# Shaping a nanobody interface for NrdI

The target is the class Ib ribonucleoside-diphosphate reductase assembly flavoprotein NrdI from Treponema pectinovorum.

Target sequence: MKIIYATAHGSTRKFLDKLAVTDALELKDGSEKVSEDFILFTPTTGNGLVPENVKTFLKDNHLHLKAVVGNCSSARHAKTFGFAADSISQEYKVPVLFKYEGEGSQSDVTIMKNLIAAW

Starting nanobody (VHH): QVQLQESGGGLVQPGGSLRLSCAASGRTDGIENMSWFRQAPGKEREFVATARWETGNTFYADSVQGRFTVSRDNAKNTVYLQMNSLKPEDTAVYYCAILRRISIGSYELYWGQGTQVTVSS

In silico complex, binder last:
Amino acid sequence: MKIIYATAHGSTRKFLDKLAVTDALELKDGSEKVSEDFILFTPTTGNGLVPENVKTFLKDNHLHLKAVVGNCSSARHAKTFGFAADSISQEYKVPVLFKYEGEGSQSDVTIMKNLIAAW
Amino acid sequence: QVQLQESGGGLVQPGGSLRLSCAASGRTDGIENMSWFRQAPGKEREFVATARWETGNTFYADSVQGRFTVSRDNAKNTVYLQMNSLKPEDTAVYYCAILRRISIGSYELYWGQGTQVTVSS
Repeated sequence: MKIIYATAHGSTRKFLDKLAVTDALELKDGSEKVSEDFILFTPTTGNGLVPENVKTFLKDNHLHLKAVVGNCSSARHAKTFGFAADSISQEYKVPVLFKYEGEGSQSDVTIMKNLIAAW
Repeated sequence: QVQLQESGGGLVQPGGSLRLSCAASGRTDGIENMSWFRQAPGKEREFVATARWETGNTFYADSVQGRFTVSRDNAKNTVYLQMNSLKPEDTAVYYCAILRRISIGSYELYWGQGTQVTVSS
């Protein structure tokens, strides 16, 4: 299963490093095209919004989207924790696989390894 | 701690139906979703179906779409998997899993022991 991600400050890259994911595609402007099924990792932007590069990418590639993982920099923003993932899930009818804070705890790494391996 | 109790597995002929149940007990506050996975002999464990606890929204693997239905009973903390039009390739150990939120941004994943489903003439 391909991993595709967006990140604001590199915390998703660090989480993927902890997962030993070595071939993930980082979205730049969202014009990328894929022909394989994928799991998307995305942060939530201010006010709970989907990042623009993610919105652009999914317009053309959503048929290959199988699940989404949400990230937030801090759980102090509980009102909007992982809302980008929820919005994507609702729009494209895919499950939210997981949500994590910051760079992910060791517990988050363990959970995510189990879920990805089964997807 | 969360305890998962699975039931409903068994032997059935092709074209038949089974209904699996998975009841959660113990610390069941904060359930995010309850899911079904399966593992056939010699294969990796694979996703089957999930239900979001709060919304009731359901999602299915392509291989079971249209044949399997996941549902939940929040009052009983139980998820069901109705399996119709069963095929030999559905033969597997079926596992229940729950993702439980302990606090904002902190989760635990719990697995059942599995129940055998065998589809054979």

The site centres on the target's largely nonpolar stretch V94, P95, V96, L97 and F98, flanked by K93 and K99. It also takes in a loop carrying A75, A78 and F81, a helix carrying D86 and S89, and the C-terminal region from I111 to W119.

All structures and binding outcomes here come from computational prediction, not from measurement. Numbering is sequential along each chain, and every replacement is in the binder.

## The central stretch and the CDR loops

Problem: What does N33T+R52E, in CDR1 and CDR2, do to the starting design?

Solution: It brings a large predicted gain, and both replacements are kept. Binder R52 sits near target K99, positive against positive, whereas E52 lightly touches target S89 and V96. Binder N33 grazes target V96, and T33 has no lasting contact. Relief of charge repulsion is a plausible reason, though neither replacement is tested alone.

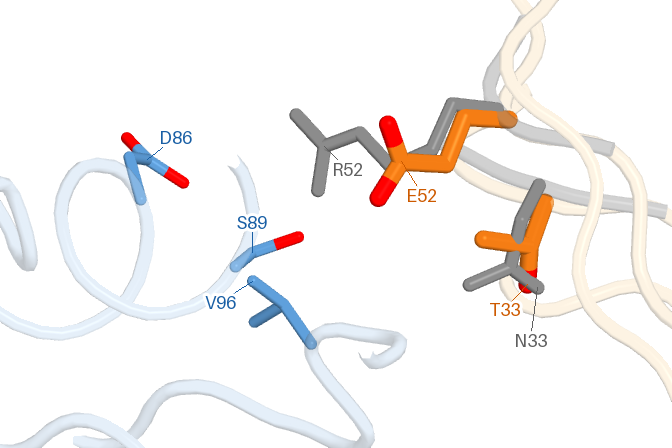
R52E and N33T beside target D86, S89 and V96, with old side chains gray, new ones orange and target residues blue. These views use one predicted model apiece and draw its polar contacts as dashes; the description keeps to bonds found in a majority of the models.

Problem: How does L99I+E108R in CDR3 compare with the best design so far?

Solution: The variant is predicted to destabilize the complex greatly and is dropped. Binder L99 rests against target F98, while I99, branched closer to its backbone, only brushes L97, F98 and L115. Binder R108 trades a faint contact with target I111 for a hydrogen bond to target S107, and binder L109 gains contact with target N114. Looser packing or the charge reversal may outweigh these additions.

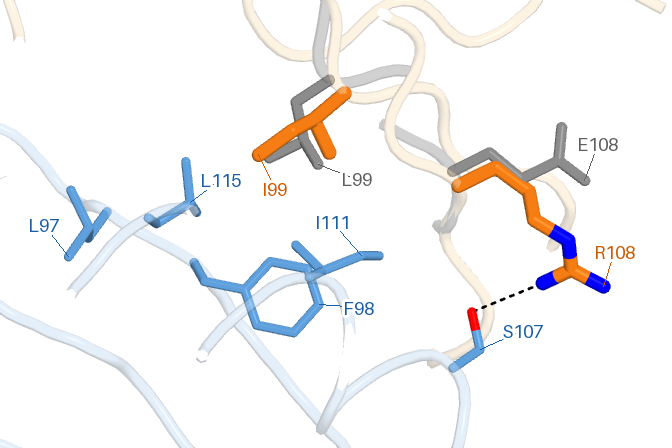
L99I and E108R with target L97, F98, S107, I111 and L115.

Problem: What about E54S+L99I, spanning CDR2 and CDR3?

Solution: The predicted effect is negative, so the pair is set aside. Binder position 54 has no steady contact either way, and I99 again loosens the fit against target F98. Elsewhere, binder E52 bonds to the target's V96 backbone, binder Y107 meets target F81, and binder L109 shifts from target L115 to N114. These mixed changes offer no clear explanation.

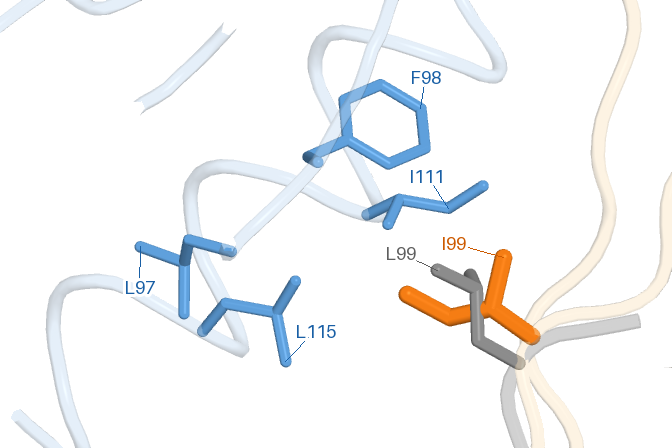
L99I among target L97, F98, I111 and L115.

Problem: How does the CDR3 pair L99I+Y107R fare?

Solution: It is predicted to stabilize the complex and becomes the best design so far. Binder I99 makes the same light contacts. Binder Y107 lies against target F98, while the long, flexible R107 reaches both F98 and K99, despite the lysine's matching charge. Since L99I also appears in two losing variants, arginine is the likelier contributor, but its effect is not isolated.

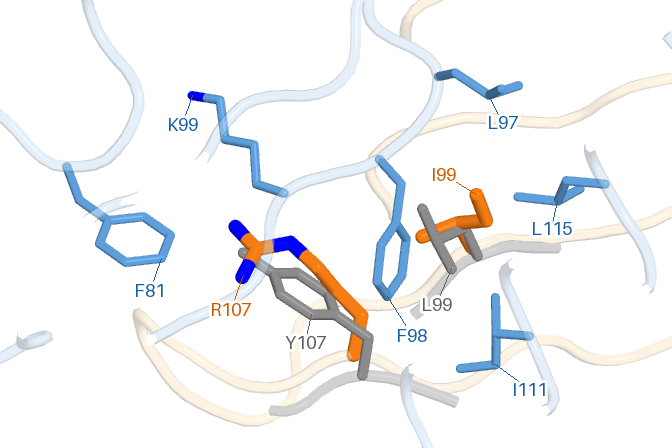
Y107R and L99I with target F81, L97, F98, K99 and L115.

Problem: What follows from I104M+R107Y, also in CDR3?

Solution: A large predicted loss follows, and I104 and R107 stay. Binder I104 nestles against target A75, A78 and F81, but methionine misses A78. The restored tyrosine keeps target F98 and loses K99. A new backbone hydrogen bond from it to target S107, and contact between binder L109 and target N114, apparently cannot offset the reduced packing.

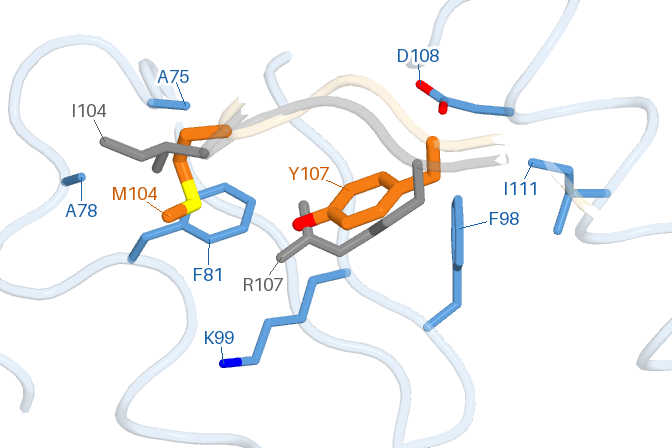
R107Y and I104M with target A75, A78, F81, F98 and K99.

## The surface around target P95 and L97

Problem: What happens with T50V+F59M in CDR2?

Solution: The predicted effect is positive, and both replacements carry forward. Binder T50 only skims target P95, whereas valine, similar in size but without the hydroxyl, settles against L97. Binder F59 covers target K93, V94 and P95; flexible M59 keeps P95 and extends to I39, K66, A67 and L97.

Binder T33, F37 and F47 also gain packing against target L97, L115 and A118, respectively. Binder F37 loses target W119, and binder D62 loses its salt bridge to target K66. Fuller nonpolar coverage around L97 may explain the net gain.

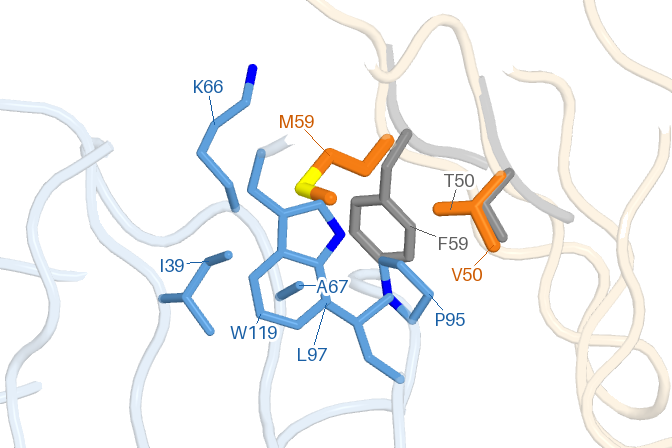
F59M and T50V with target I39, K66, A67, P95 and L97, the old binder laid onto the new pose.

Problem: How does E52K+I99L affect this design?

Solution: It is predicted to destabilize the complex severely and is discarded. In the best design so far, binder E52 hydrogen-bonds to target S89 and the V96 backbone and lies against P95 and V96, although negative D86 is nearby. Binder I99 now fits against target F98 and L115. The variant cannot be placed reliably, so its contacts are unknown; lysine may be unable to reproduce glutamate's bonds.

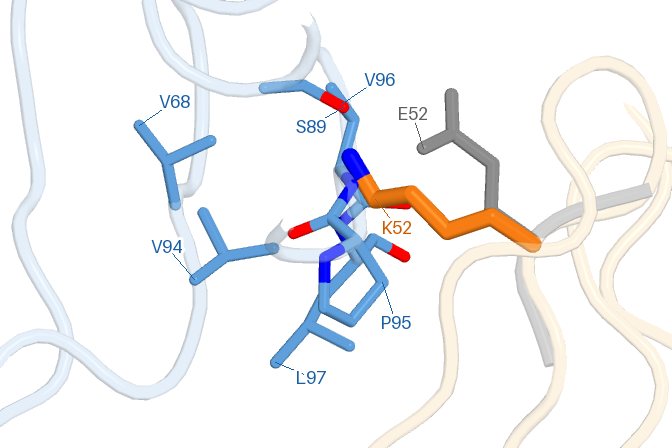
E52K laid onto the earlier pose, beside target S89, P95 and V96.

Problem: What does V50G+G105E, in CDR2 and CDR3, produce?

Solution: The predicted loss is large, and neither replacement is kept. The nanobody adopts a different pose, in which G50 lacks valine's contact with target L97. Binder G105 lightly touches target A75, F81 and E101, while E105 grazes target S105 and S107. Lost packing, a bulky acid in place of flexible glycine, or both could drive the shift.

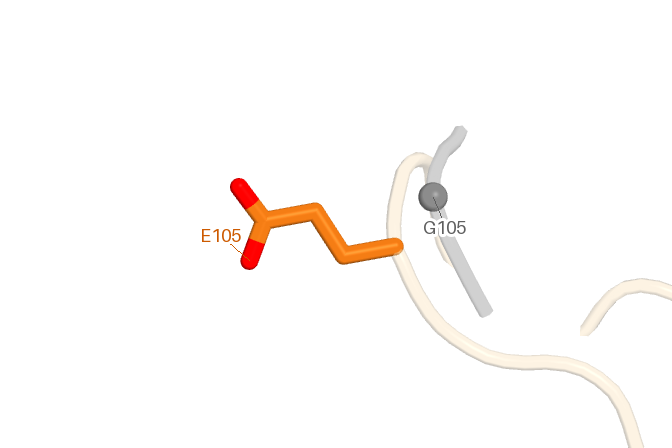
G105E with the old binder laid onto the new pose and no target residue drawn.

## Target S89 and the flanking patches

Problem: What comes of N57S+L109P, in CDR2 and CDR3?

Solution: The predicted effect is strongly negative, so the design stays unchanged. Binder N57 hydrogen-bonds to target S89 and the backbones of S89 and V94, while lying along K93, V94 and P95. Binder L109 contacts target I111, N114 and L115. No dependable pose emerges for the variant. Serine may be too short for those bonds, and proline may distort CDR3.

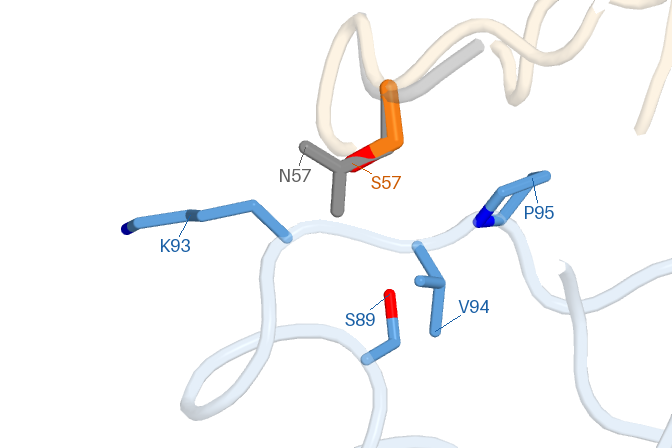
N57S laid onto the earlier pose, with target S89, K93, V94 and P95.

Problem: How does T33L+N57D, in CDR1 and CDR2, compare?

Solution: It gives a large predicted loss and is dropped. Binder L33 contacts target L97 just as threonine does. Binder D57 retains asparagine's packing and its bond to target S89, but loses both backbone bonds, plausibly because aspartate lacks the amide hydrogen donor. Binder F47 and I99 also lose packing against target A118 and F98, respectively.

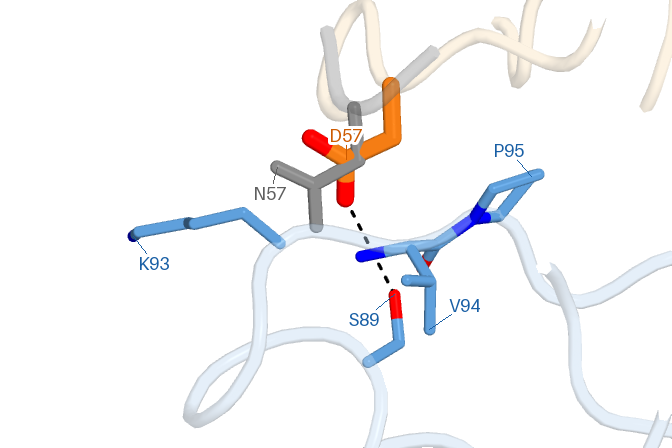
N57D beside target S89, K93, V94 and P95.

Problem: What is the effect of N57R+I99M?

Solution: The pair is predicted to destabilize the complex sharply and is not adopted. It replaces binder N57, bonded to target S89 and V94, and binder I99, seated on target F98 and L115. The new pose is too uncertain to read, but arginine may be too long for asparagine's place.

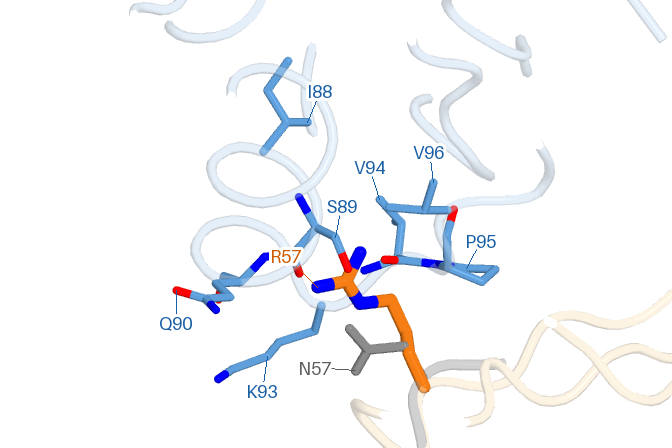
N57R laid onto the earlier pose, with target S89, Q90, K93, V94 and P95.

Problem: And what of N57R+R107W?

Solution: This is another large predicted loss, and it is set aside. The binder sits differently, with R57 merely brushing target Q106, away from asparagine's partners. Binder position 107 moves from target F98 and K99 to A20 and K113. Both N57R variants fare poorly, which suggests, without proving, that arginine is unsuitable there.

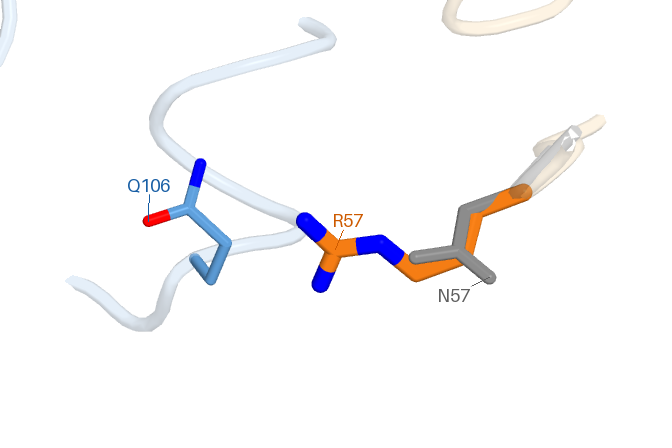
N57R near target Q106, the old binder laid onto the new pose.

## Target V96 and the loop from A75 to F81

Problem: What does E52V+I104L do?

Solution: Its predicted effect is strongly negative, and both replacements are discarded. There is no trustworthy pose to supply new contacts. Valine's side chain cannot make binder E52's hydrogen bonds to target S89 and V96, a likely cost. Leucine might also fit target A75, A78 and F81 differently from binder I104.

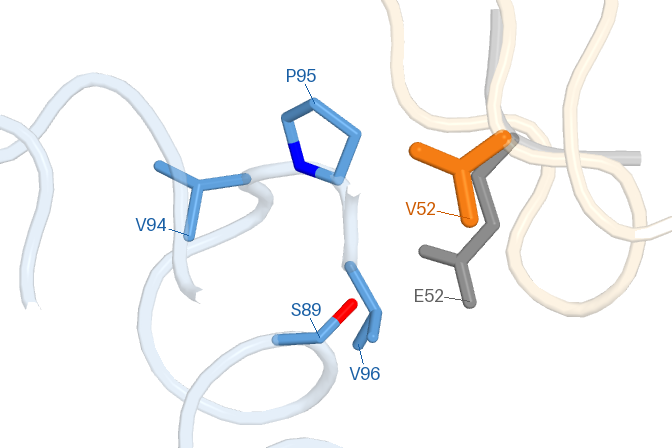
E52V laid onto the earlier pose, with target S89, V94, P95 and V96.

Problem: How does I104V+E108Y in CDR3 turn out?

Solution: Predicted stability is about the same, so the best design so far stands. Binder V104, one carbon smaller, still reaches target A75, A78 and F81. Binder position 108 only grazes target I111 as either glutamate or tyrosine. The preserved contacts fit the neutral result.

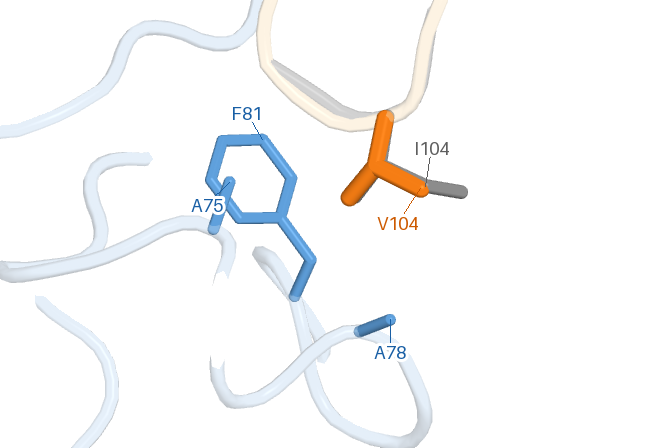
I104V with target A75, A78 and F81.

Problem: What happens with two aromatic replacements, E52Y+L109W?

Solution: They are predicted to destabilize the complex greatly and are not kept. The variant's placement is unreliable. Large rings may disrupt binder E52's bonding site at target S89 and V96, or crowd the space that binder L109 fills beside target I111, N114 and L115.

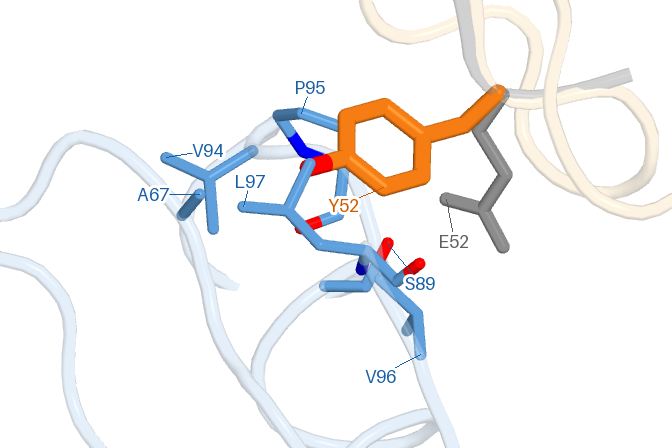
E52Y laid onto the earlier pose, with target S89, P95, V96 and L97.

Problem: What results from I104V+G105D in CDR3?

Solution: The predicted effect is roughly neutral, and the design stays as it is. Binder V104 keeps target A78 and F81 but loses A75. Binder D105 makes firmer contact than glycine with target A75, F81 and E101, though it shares E101's negative charge, and binder R107 loses target K99. These gains and costs may cancel.

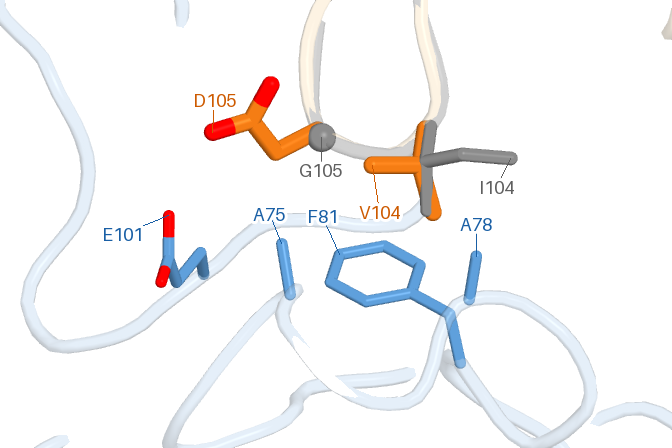
I104V and G105D with target A75, A78, F81 and E101.

## The whole interface

The best design overall carries N33T+T50V+R52E+F59M+L99I+Y107R. It shows a large predicted gain over the start, with a confidently modelled interface.

Final sequence: QVQLQESGGGLVQPGGSLRLSCAASGRTDGIETMSWFRQAPGKEREFVAVAEWETGNTMYADSVQGRFTVSRDNAKNTVYLQMNSLKPEDTAVYYCAIIRRISIGSRELYWGQGTQVTVSS

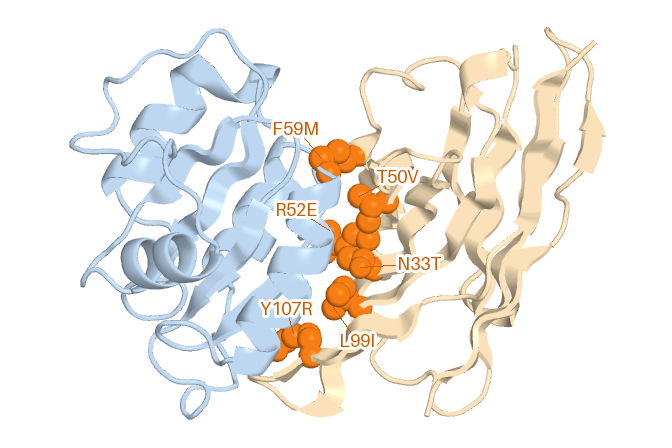
The final complex, with the target pale blue, the binder pale orange and side chains that differ from the start as orange spheres.

The predictions favor polar CDR2 side chains that hydrogen-bond to target S89 and the nearby backbone: glutamate at binder position 52 and asparagine at 57. Around them, they favor nonpolar coverage, with binder V50 and M59 joining T33 on target L97, and I99 and the long R107 on target F98. Isoleucine or valine at binder position 104 suits the target loop bearing F81. Binder L109 and framework F37, R45 and F47 hold the target's C-terminal region through packing and hydrogen bonds.

The predictions disfavor variants with positive, nonpolar or aromatic residues at binder position 52, with serine, aspartate or arginine at 57, with glycine at 50, or with proline or tryptophan at 109. Because every variant pairs two replacements, these single-position preferences remain inferences.